Q: What surface does the binder cover on this target, a gamma-glutamylcyclotransferase from the fungal family Omphalotaceae?

The target sequence, possibly a single domain, is MSTSVTSPTLYFGYGSNIWRNQMERRCPESKFIGVGLLKDWRWFLNERGVANIANSEGNEVYGFIYELNARDEATLDRFEGAPDIYQKVYDVPVKVTVRSGKGPIDEGEIVNTMVYVDHEKVKDGKIREEYIARLHFAMEDGIKEGIPKEYFDKYFSPFVPSQV

The starting nanobody is EVQLVESGGGTVQPGGSLRLSCEVSGTDFYLFLMGWDRQAPGKQRELVATITDTGDINYADSVKGRFAISRDKDKNTVYLEMNNLKPEDTAVYYCDVESYLRRSRGLFTSWGQGTQVTVSS

This is the structural model for those sequences.
């Protein structure tokens, strides 16, 4: 028996949407669930100069899990240029490593998420200049909410210039 | 690329009003979303208000009922009417946009240099 007619989407954001201000602007009804960990994927900047992920055994991706209603998901699709730029991948298993607030999802639980992935532009590239500041804001929010600083040091720092 | 120019900042007494403007210029661009952020000294930048290309408006709770965002599509300009100003509204206010640049065929986030708003007696 289903307890809901329409279940909201759990979205896993691994790029600049870790910056909560940006996510709030784009998706004003979204709910921040917590920190997620996606194993056997690798974070990188692609040929477009923006964040992407791809399957990569032994690597990992941290990000934020947001709950989206249908309106916010449609809006986010526009910002992600879906399906032309990023494609939506469903049922991506992400472990909740830090739970923000209370609700039916427990810390330690593996949840199925929707993720935006660019299947076409999969080679390492140089960061877009305007993206640098947004990723620094995202890293600050990530660390604040419980993404290990060592994760950003390992995976972001090779691509993202320091701010002065 | 687009350029954003904020104006309308200044010093007012508590309870006063200001109107901020932000004009967006450039070649072959389309604005999906326009808005205002603010940053007080020692604080993180926070969202104030947004308006979409379809007319949907959203406000931070701290400014609801006091601030009003609007846009002039013909001038690619967004406004922020700030009423009943309080000392805690003191900050640098930034205009920001999410835009599609047709020549680059890409979506970009841009913001201006900011305009100072100071609320003090």
């Amino acid at each position: 028996m289903s307890t809901s007619v329409t279940s909201p989407t759990l979205y896993f954001g691994y790029g600049s949407n870790i910056w909560r201000n940006q996510m709030e602007r784009r998706c004003p009804e979204s709910k921040f669930i917590g920190v997620g960990l996606l194993k056997d994927w690798r974070w990188f900047l692609n040929e477009r100069g923006v964040a992407n992920i791809a399957n990569s055994e032994g690597n990992e991706v941290y990000g934020f899990i947001y709950e989206l209603n249908a309106r916010d998901e449609a809006t986010l699709d526009r910002f992600e240029g879906a399906p032309d730029i990023y494609q939506k991948v469903y049922d991506v298993p992400v472990k909740v490593t830090v739970r923000s607030g209370k609700g039916p999802i427990d810390e330690g639980e593996i949840v199925n998420t929707m993720v935006y992935v660019d299947h076409e532009k999969v080679k390492d590239g140089k960061i877009r200049e305007e993206y640098i500041a947004r990723l620094h804001f995202a890293m600050e929010d990530g660390i604040k909410e419980g993404i290990p600083k060592e994760y950003f040091d390992k995976y972001f720092s090779p691509f993202v210039p320091s701010q002065v | 690329e687009v350029q954003l120019v904020e104006s309308g900042g200044g010093t007012v007494q508590p309870g006063g009003s200001l109107r901020l403007s932000c004009e967006v210029s450039g070649t072959d661009f389309y604005l999906f979303l326009m808005g205002w952020d603010r940053q007080a000294p020692g604080k993180q930048r926070e969202l104030v208000a947004t308006i979409t290309d379809t007319g949907d408006i959203n406000y931070a709770d701290s400014v609801k009922g006091r601030f009003a965002i609007s846009r002039d599509k013909d001038k690619n300009t967004v406004y922020l009417e700030m009423n009943n100003l309080k000392p805690e509204d003191t900050a640098v206010y930034y205009c920001d946009v999410e835009s599609y640049l047709r020549r680059s065929r890409g979506l970009f986030t841009s913001w201006g240099q900011g305009t100072q708003v100071t609320v003090s007696s």

A: It covers a mostly helical, arginine-rich surface that includes Arg25, Arg26, Arg78 and Arg134, along with the aromatic Trp19 and Phe79. Numbering runs sequentially along each chain, without an antibody scheme. Every structure and binding effect described here is computed rather than measured.

Q: What happens on changing the binder's phenylalanine 32 to methionine, in CDR1?

A: Predicted affinity is essentially unchanged. Phenylalanine rests against the target's Arg78, and the flexible methionine also reaches Phe79, without evident benefit. The starting sequence remains the working design.

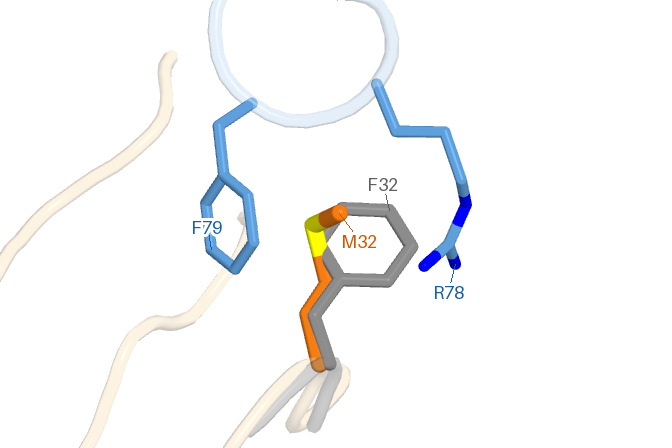
Phenylalanine 32 to methionine beside target Arg78 and Phe79, with the old side chain gray, the new one orange and target residues blue. Dashes in these pictures mark polar contacts in a single prediction; the description keeps to bonds found in a majority of the models.

Q: And aspartate 96 to tyrosine, in CDR3?

A: The modelled interface holds about level, so Asp96 stays. Aspartate lies against the target's Arg25, while tyrosine hydrogen-bonds to it and also touches Trp19. Other contacts form nearby, but binder Glu98 loses its salt bridge to Arg25, so gains and losses may cancel.

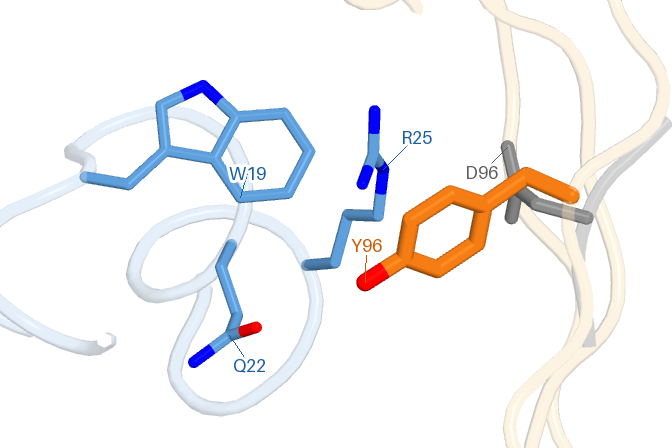
Aspartate 96 to tyrosine, with target Trp19, Gln22 and Arg25.

Q: How about threonine 109 to aspartate, also in CDR3?

A: This is predicted to destabilize the complex severely, and is discarded. Threonine sits against the target's Arg134, whereas the variant cannot be placed reliably. An acid might seem suited to neighboring arginines, but target Glu130 is also close, and burying a charge here may be costly.

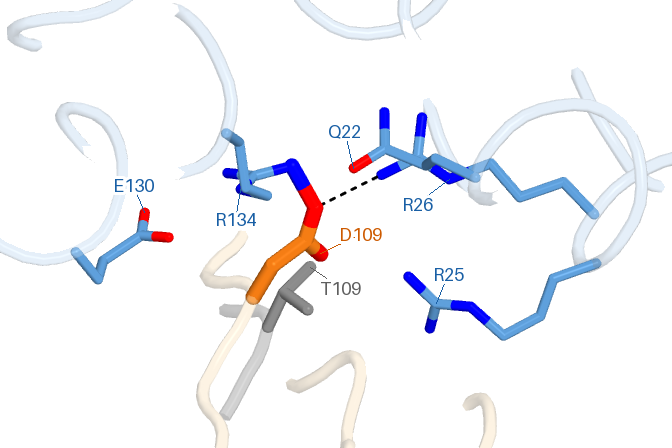
Threonine 109 to aspartate, with target Gln22, Arg25, Arg26, Glu130 and Arg134.

Q: What does leucine 33 to asparagine do in CDR1?

A: It is computed to be highly unfavorable. Leucine nestles against the target's Arg25 and Phe79, and with asparagine no dependable binding arrangement emerges. A polar amide is probably a poor replacement for hydrocarbon beside that aromatic ring. Leu33 stays.

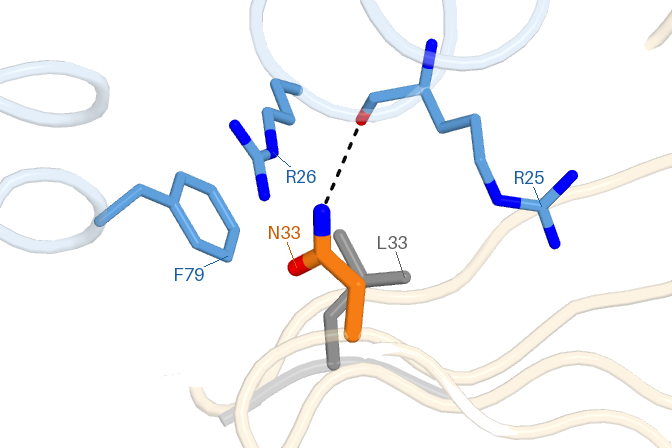
Leucine 33 to asparagine, with target Arg25, Arg26 and Phe79.

Q: Suppose leucine 33 to phenylalanine comes with aspartate 56 to glutamate in CDR2 and phenylalanine 108 to arginine in CDR3?

A: Predicted affinity is far lower, and none is kept. The original residues meet the target at Arg25 and Phe79, at Arg71, and at Arg128 and Glu130, respectively. The variant's placement is uncertain. Crowding at 33 or repulsion between arginines is plausible, but no single substitution can be blamed.

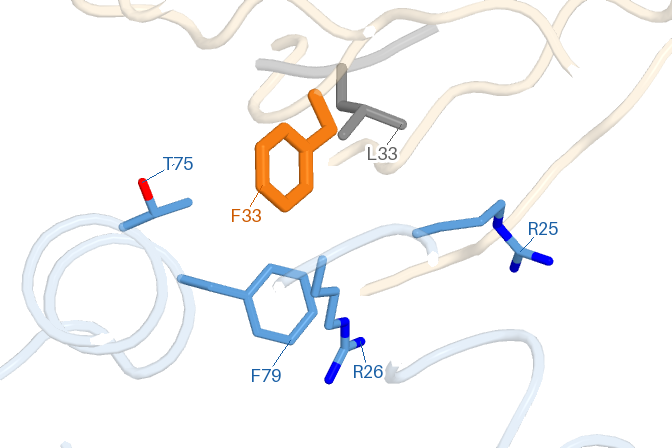
Leucine 33 to phenylalanine, with target Arg25, Arg26, Thr75 and Phe79.

Q: What about aspartate 56 to tryptophan alone?

A: The modelled interface deteriorates sharply. Aspartate forms a salt bridge with the target's Arg71, while tryptophan merely leans against it. The ring apparently cannot make up for the charge pairing, so Asp56 stays.

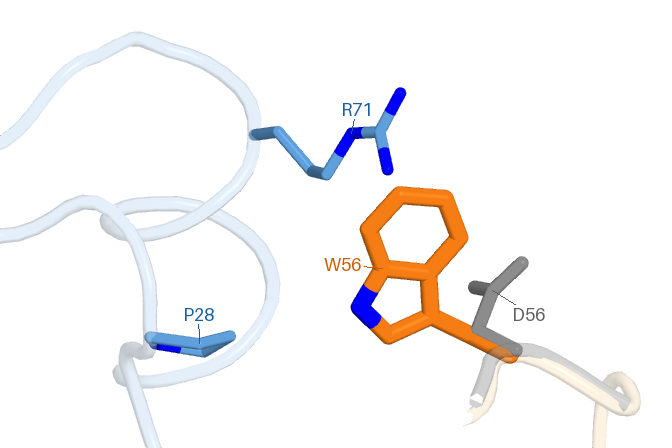
Aspartate 56 to tryptophan, with target Pro28 and Arg71.

Q: How does threonine 109 to tyrosine fare?

A: It is predicted to stabilize the complex. Where threonine meets only the target's Arg134, tyrosine spans Trp19, Arg25 and Arg134, and its backbone hydrogen-bonds to Glu130. An aromatic ring can lie against both tryptophan and the flat ends of arginines, which probably outweighs binder Trp111 losing touch with Arg134. This becomes the working design.

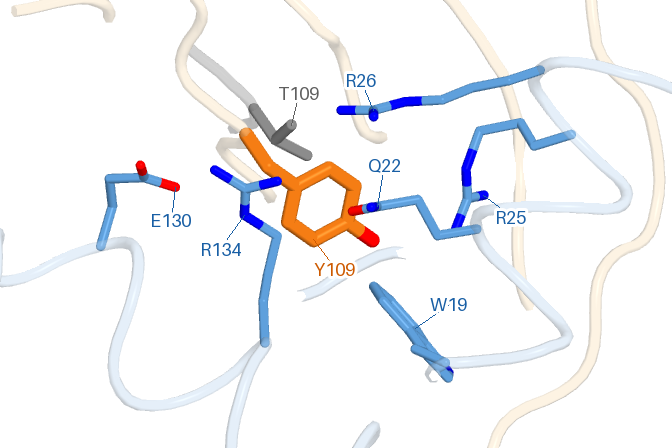
Threonine 109 to tyrosine, with target Trp19, Gln22, Arg25, Arg26, Glu130 and Arg134.

Q: And tyrosine 109 to leucine?

A: Predicted affinity is lower, so Tyr109 stays. Leucine still touches the target's Trp19 and Arg134 but loses Arg25 and the backbone bond to Glu130. Binder Glu98 also shifts its salt bridge from Arg25 to Arg134. Hydrophobicity alone seems insufficient without tyrosine's reach or shape.

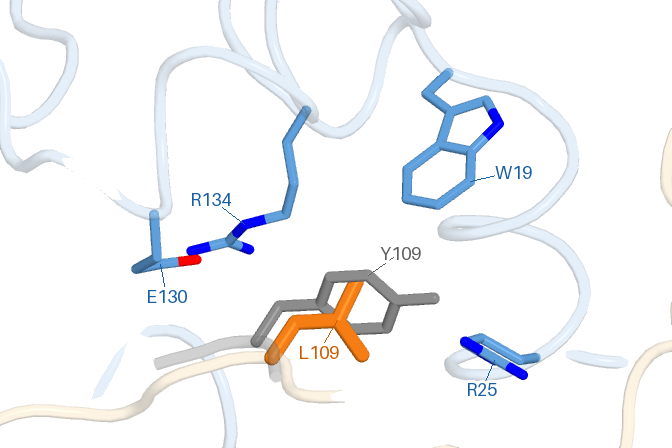
Tyrosine 109 to leucine, with target Trp19, Arg25, Glu130 and Arg134.

Q: What follows from combining leucine 33 to valine, isoleucine 57 to threonine in CDR2, and tyrosine 109 to aspartate?

A: The combination is predicted to impair binding greatly, and is dropped. No trustworthy arrangement remains to compare with the old contacts of Leu33 and Tyr109, while Ile57 has no consistent partner to lose. Asp109 is a suspect, given its earlier result alone, but the other substitutions may contribute.

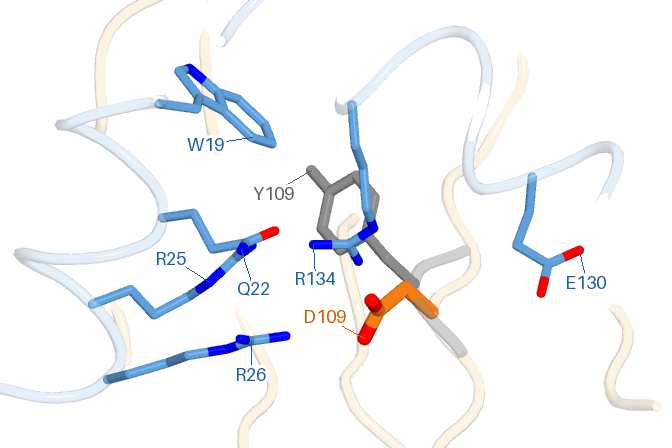
Tyrosine 109 to aspartate, with target Trp19, Gln22, Arg25, Arg26, Glu130 and Arg134.

Q: What is the effect of phenylalanine 108 to aspartate?

A: It is computed to be unfavorable. Phenylalanine lies along the target's Arg128 and Glu130. Aspartate gains a salt bridge to Arg128 but sits near the like charge of Glu130. That repulsion, the loss of the ring, or both may be responsible. Phe108 stays.

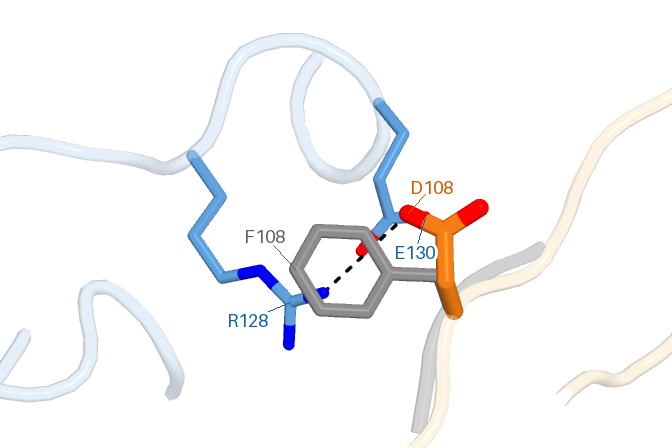
Phenylalanine 108 to aspartate, with target Arg128 and Glu130.

Q: How about phenylalanine 32 to leucine, aspartate 53 to asparagine in CDR2, and tyrosine 109 to methionine together?

A: The modelled interface deteriorates, and the set is dropped. Leu32 preserves the current contact with target Phe79, and Met109 keeps tyrosine's partners. However, Asn53 reduces a salt bridge with target Arg78 to a hydrogen bond, and binder Glu98 loses its bridge to Arg25. Weaker charge pairing could explain the result, though the substitutions cannot be separated.

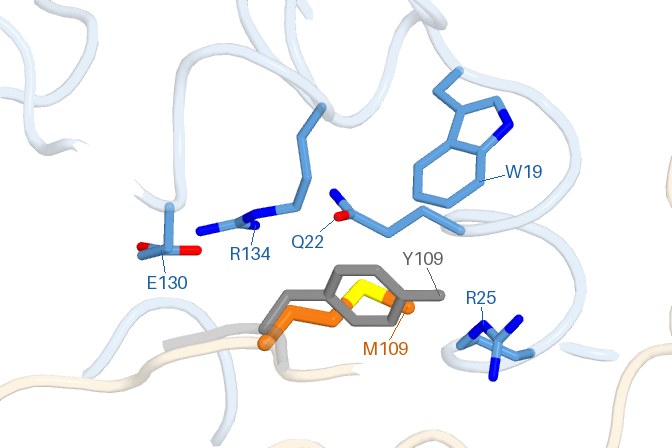
Tyrosine 109 to methionine, with target Trp19, Gln22, Arg25, Glu130 and Arg134.

Q: And phenylalanine 32 to methionine with leucine 33 to isoleucine and, in CDR3, glycine 106 to leucine?

A: Predicted affinity is higher, and all three enter the working design. Met32 adds target Arg78 to its Phe79 contact, Ile33 keeps Arg25 and Phe79, and Leu106, like glycine, only grazes Arg128. Elsewhere, binder Gln44 gains a hydrogen bond to target Lys144, and binder Glu98 settles against Arg25. The fit may be snugger, but no one substitution earns the credit, and Met32 alone was neutral earlier.

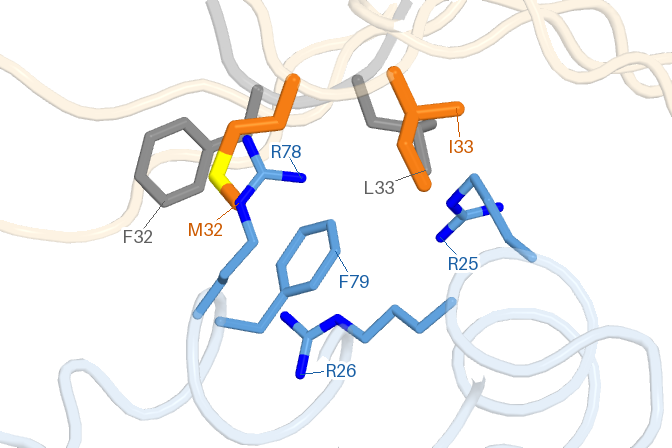
Leucine 33 to isoleucine and phenylalanine 32 to methionine, with target Arg25, Arg26, Arg78 and Phe79.

Q: What does asparagine 58 to aspartate do in CDR2?

A: It is predicted to destabilize the complex, so Asn58 stays. Both residues touch the target's Pro28, but the new charge is near target Glu24, which may repel it. Farther away, binder Arg105 loses its salt bridge to Asp84 and binder Leu107 its backbone bond to Arg128, suggesting a wider shift.

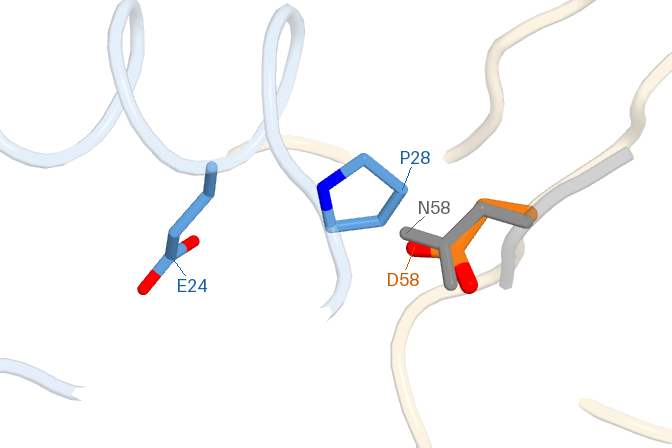
Asparagine 58 to aspartate, with target Glu24 and Pro28.

Q: And phenylalanine 108 to glutamine?

A: This is predicted to impair binding, and Phe108 is retained. The ring now only brushes the target's Arg128 and Glu130, while glutamine rests against Glu130, so contacts do not explain the loss. Since aspartate also fares worse, the ring itself may matter, perhaps by supporting the loop.

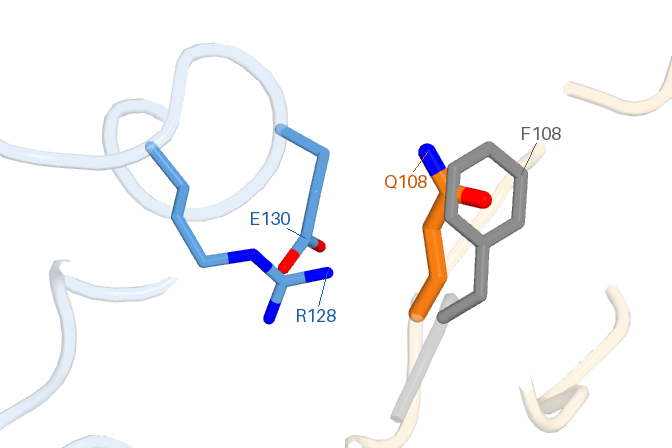
Phenylalanine 108 to glutamine, with target Arg128 and Glu130.

Q: What about leucine 107 to proline, in CDR3?

A: The modelled interface improves, and Pro107 joins the working design. Proline gives up leucine's contact with target Phe79 but keeps the backbone hydrogen bond to Arg128. No new contact accounts for the gain, though proline may stiffen the loop in a suitable shape.

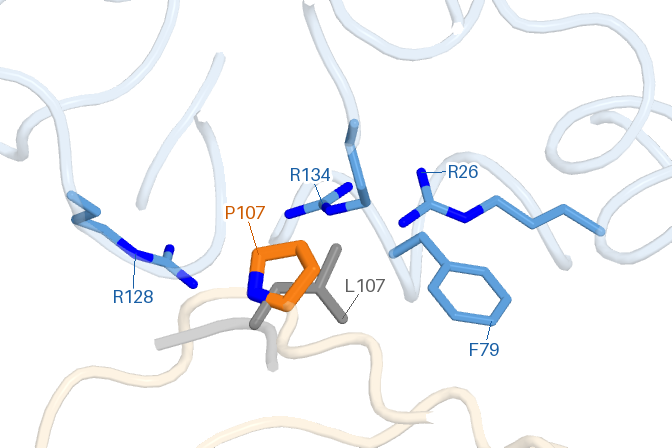
Leucine 107 to proline, with target Arg26, Phe79, Arg128 and Arg134.

Q: How does arginine 105 to threonine fare in the same loop?

A: It is computed to be roughly neutral, so Arg105 stays. A salt bridge with the target's Asp84 gives way to contact with Ile85, while binder Leu106 leaves Arg128 for target Val50, Glu80 and Tyr86. The new packing may offset the lost charge pair.

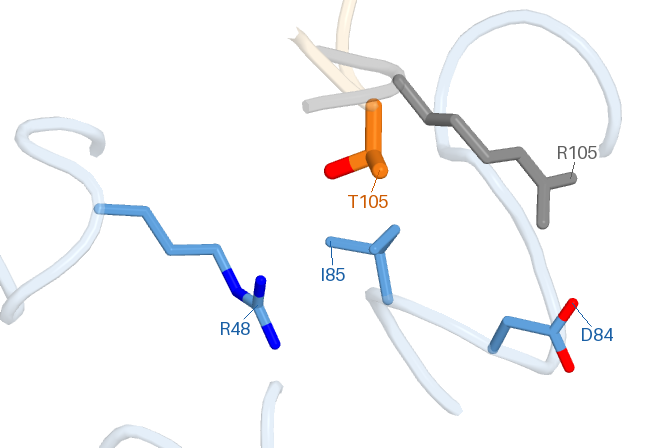
Arginine 105 to threonine, with target Arg48, Asp84 and Ile85.

Q: Which design comes out best overall?

A: It is the one carrying Met32, Ile33, Leu106, Pro107 and Tyr109. Its predicted affinity is far higher than the starting nanobody's, and its interface is modelled with confidence.

Its sequence is EVQLVESGGGTVQPGGSLRLSCEVSGTDFYLMIMGWDRQAPGKQRELVATITDTGDINYADSVKGRFAISRDKDKNTVYLEMNNLKPEDTAVYYCDVESYLRRSRLPFYSWGQGTQVTVSS

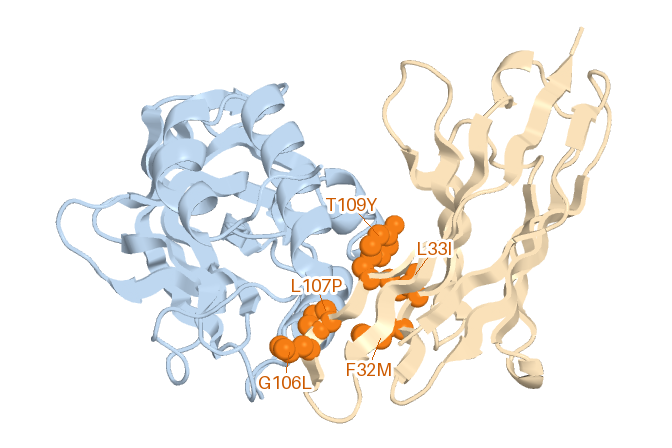
The whole final complex, with the target pale blue, the binder pale orange and side chains that differ from the start as orange spheres.

Q: What does this target want from a binder?

A: The predictions favor acids facing the target's arginines: binder Asp56 with Arg71, Asp53 with Arg78, Asp96 with Arg25, and Glu98 with Arg25 and Arg26. The evidence is clearest for Asp56, while position 96 also accepts tyrosine.

They also favor tyrosine at binder position 109, spanning target Trp19, Arg25 and Arg134, and hydrophobic residues at 32 and 33 against target Phe79, with leucine or isoleucine at 33. Proline is preferred at 107 and phenylalanine at 108, while 105 tolerates either arginine or threonine.

They disfavor asparagine at 33, tryptophan at 56, leucine in place of Tyr109, and glutamine at 108. Despite the target's many arginines, aspartate is also best avoided at 58, 108 and 109, where the target has glutamates of its own nearby.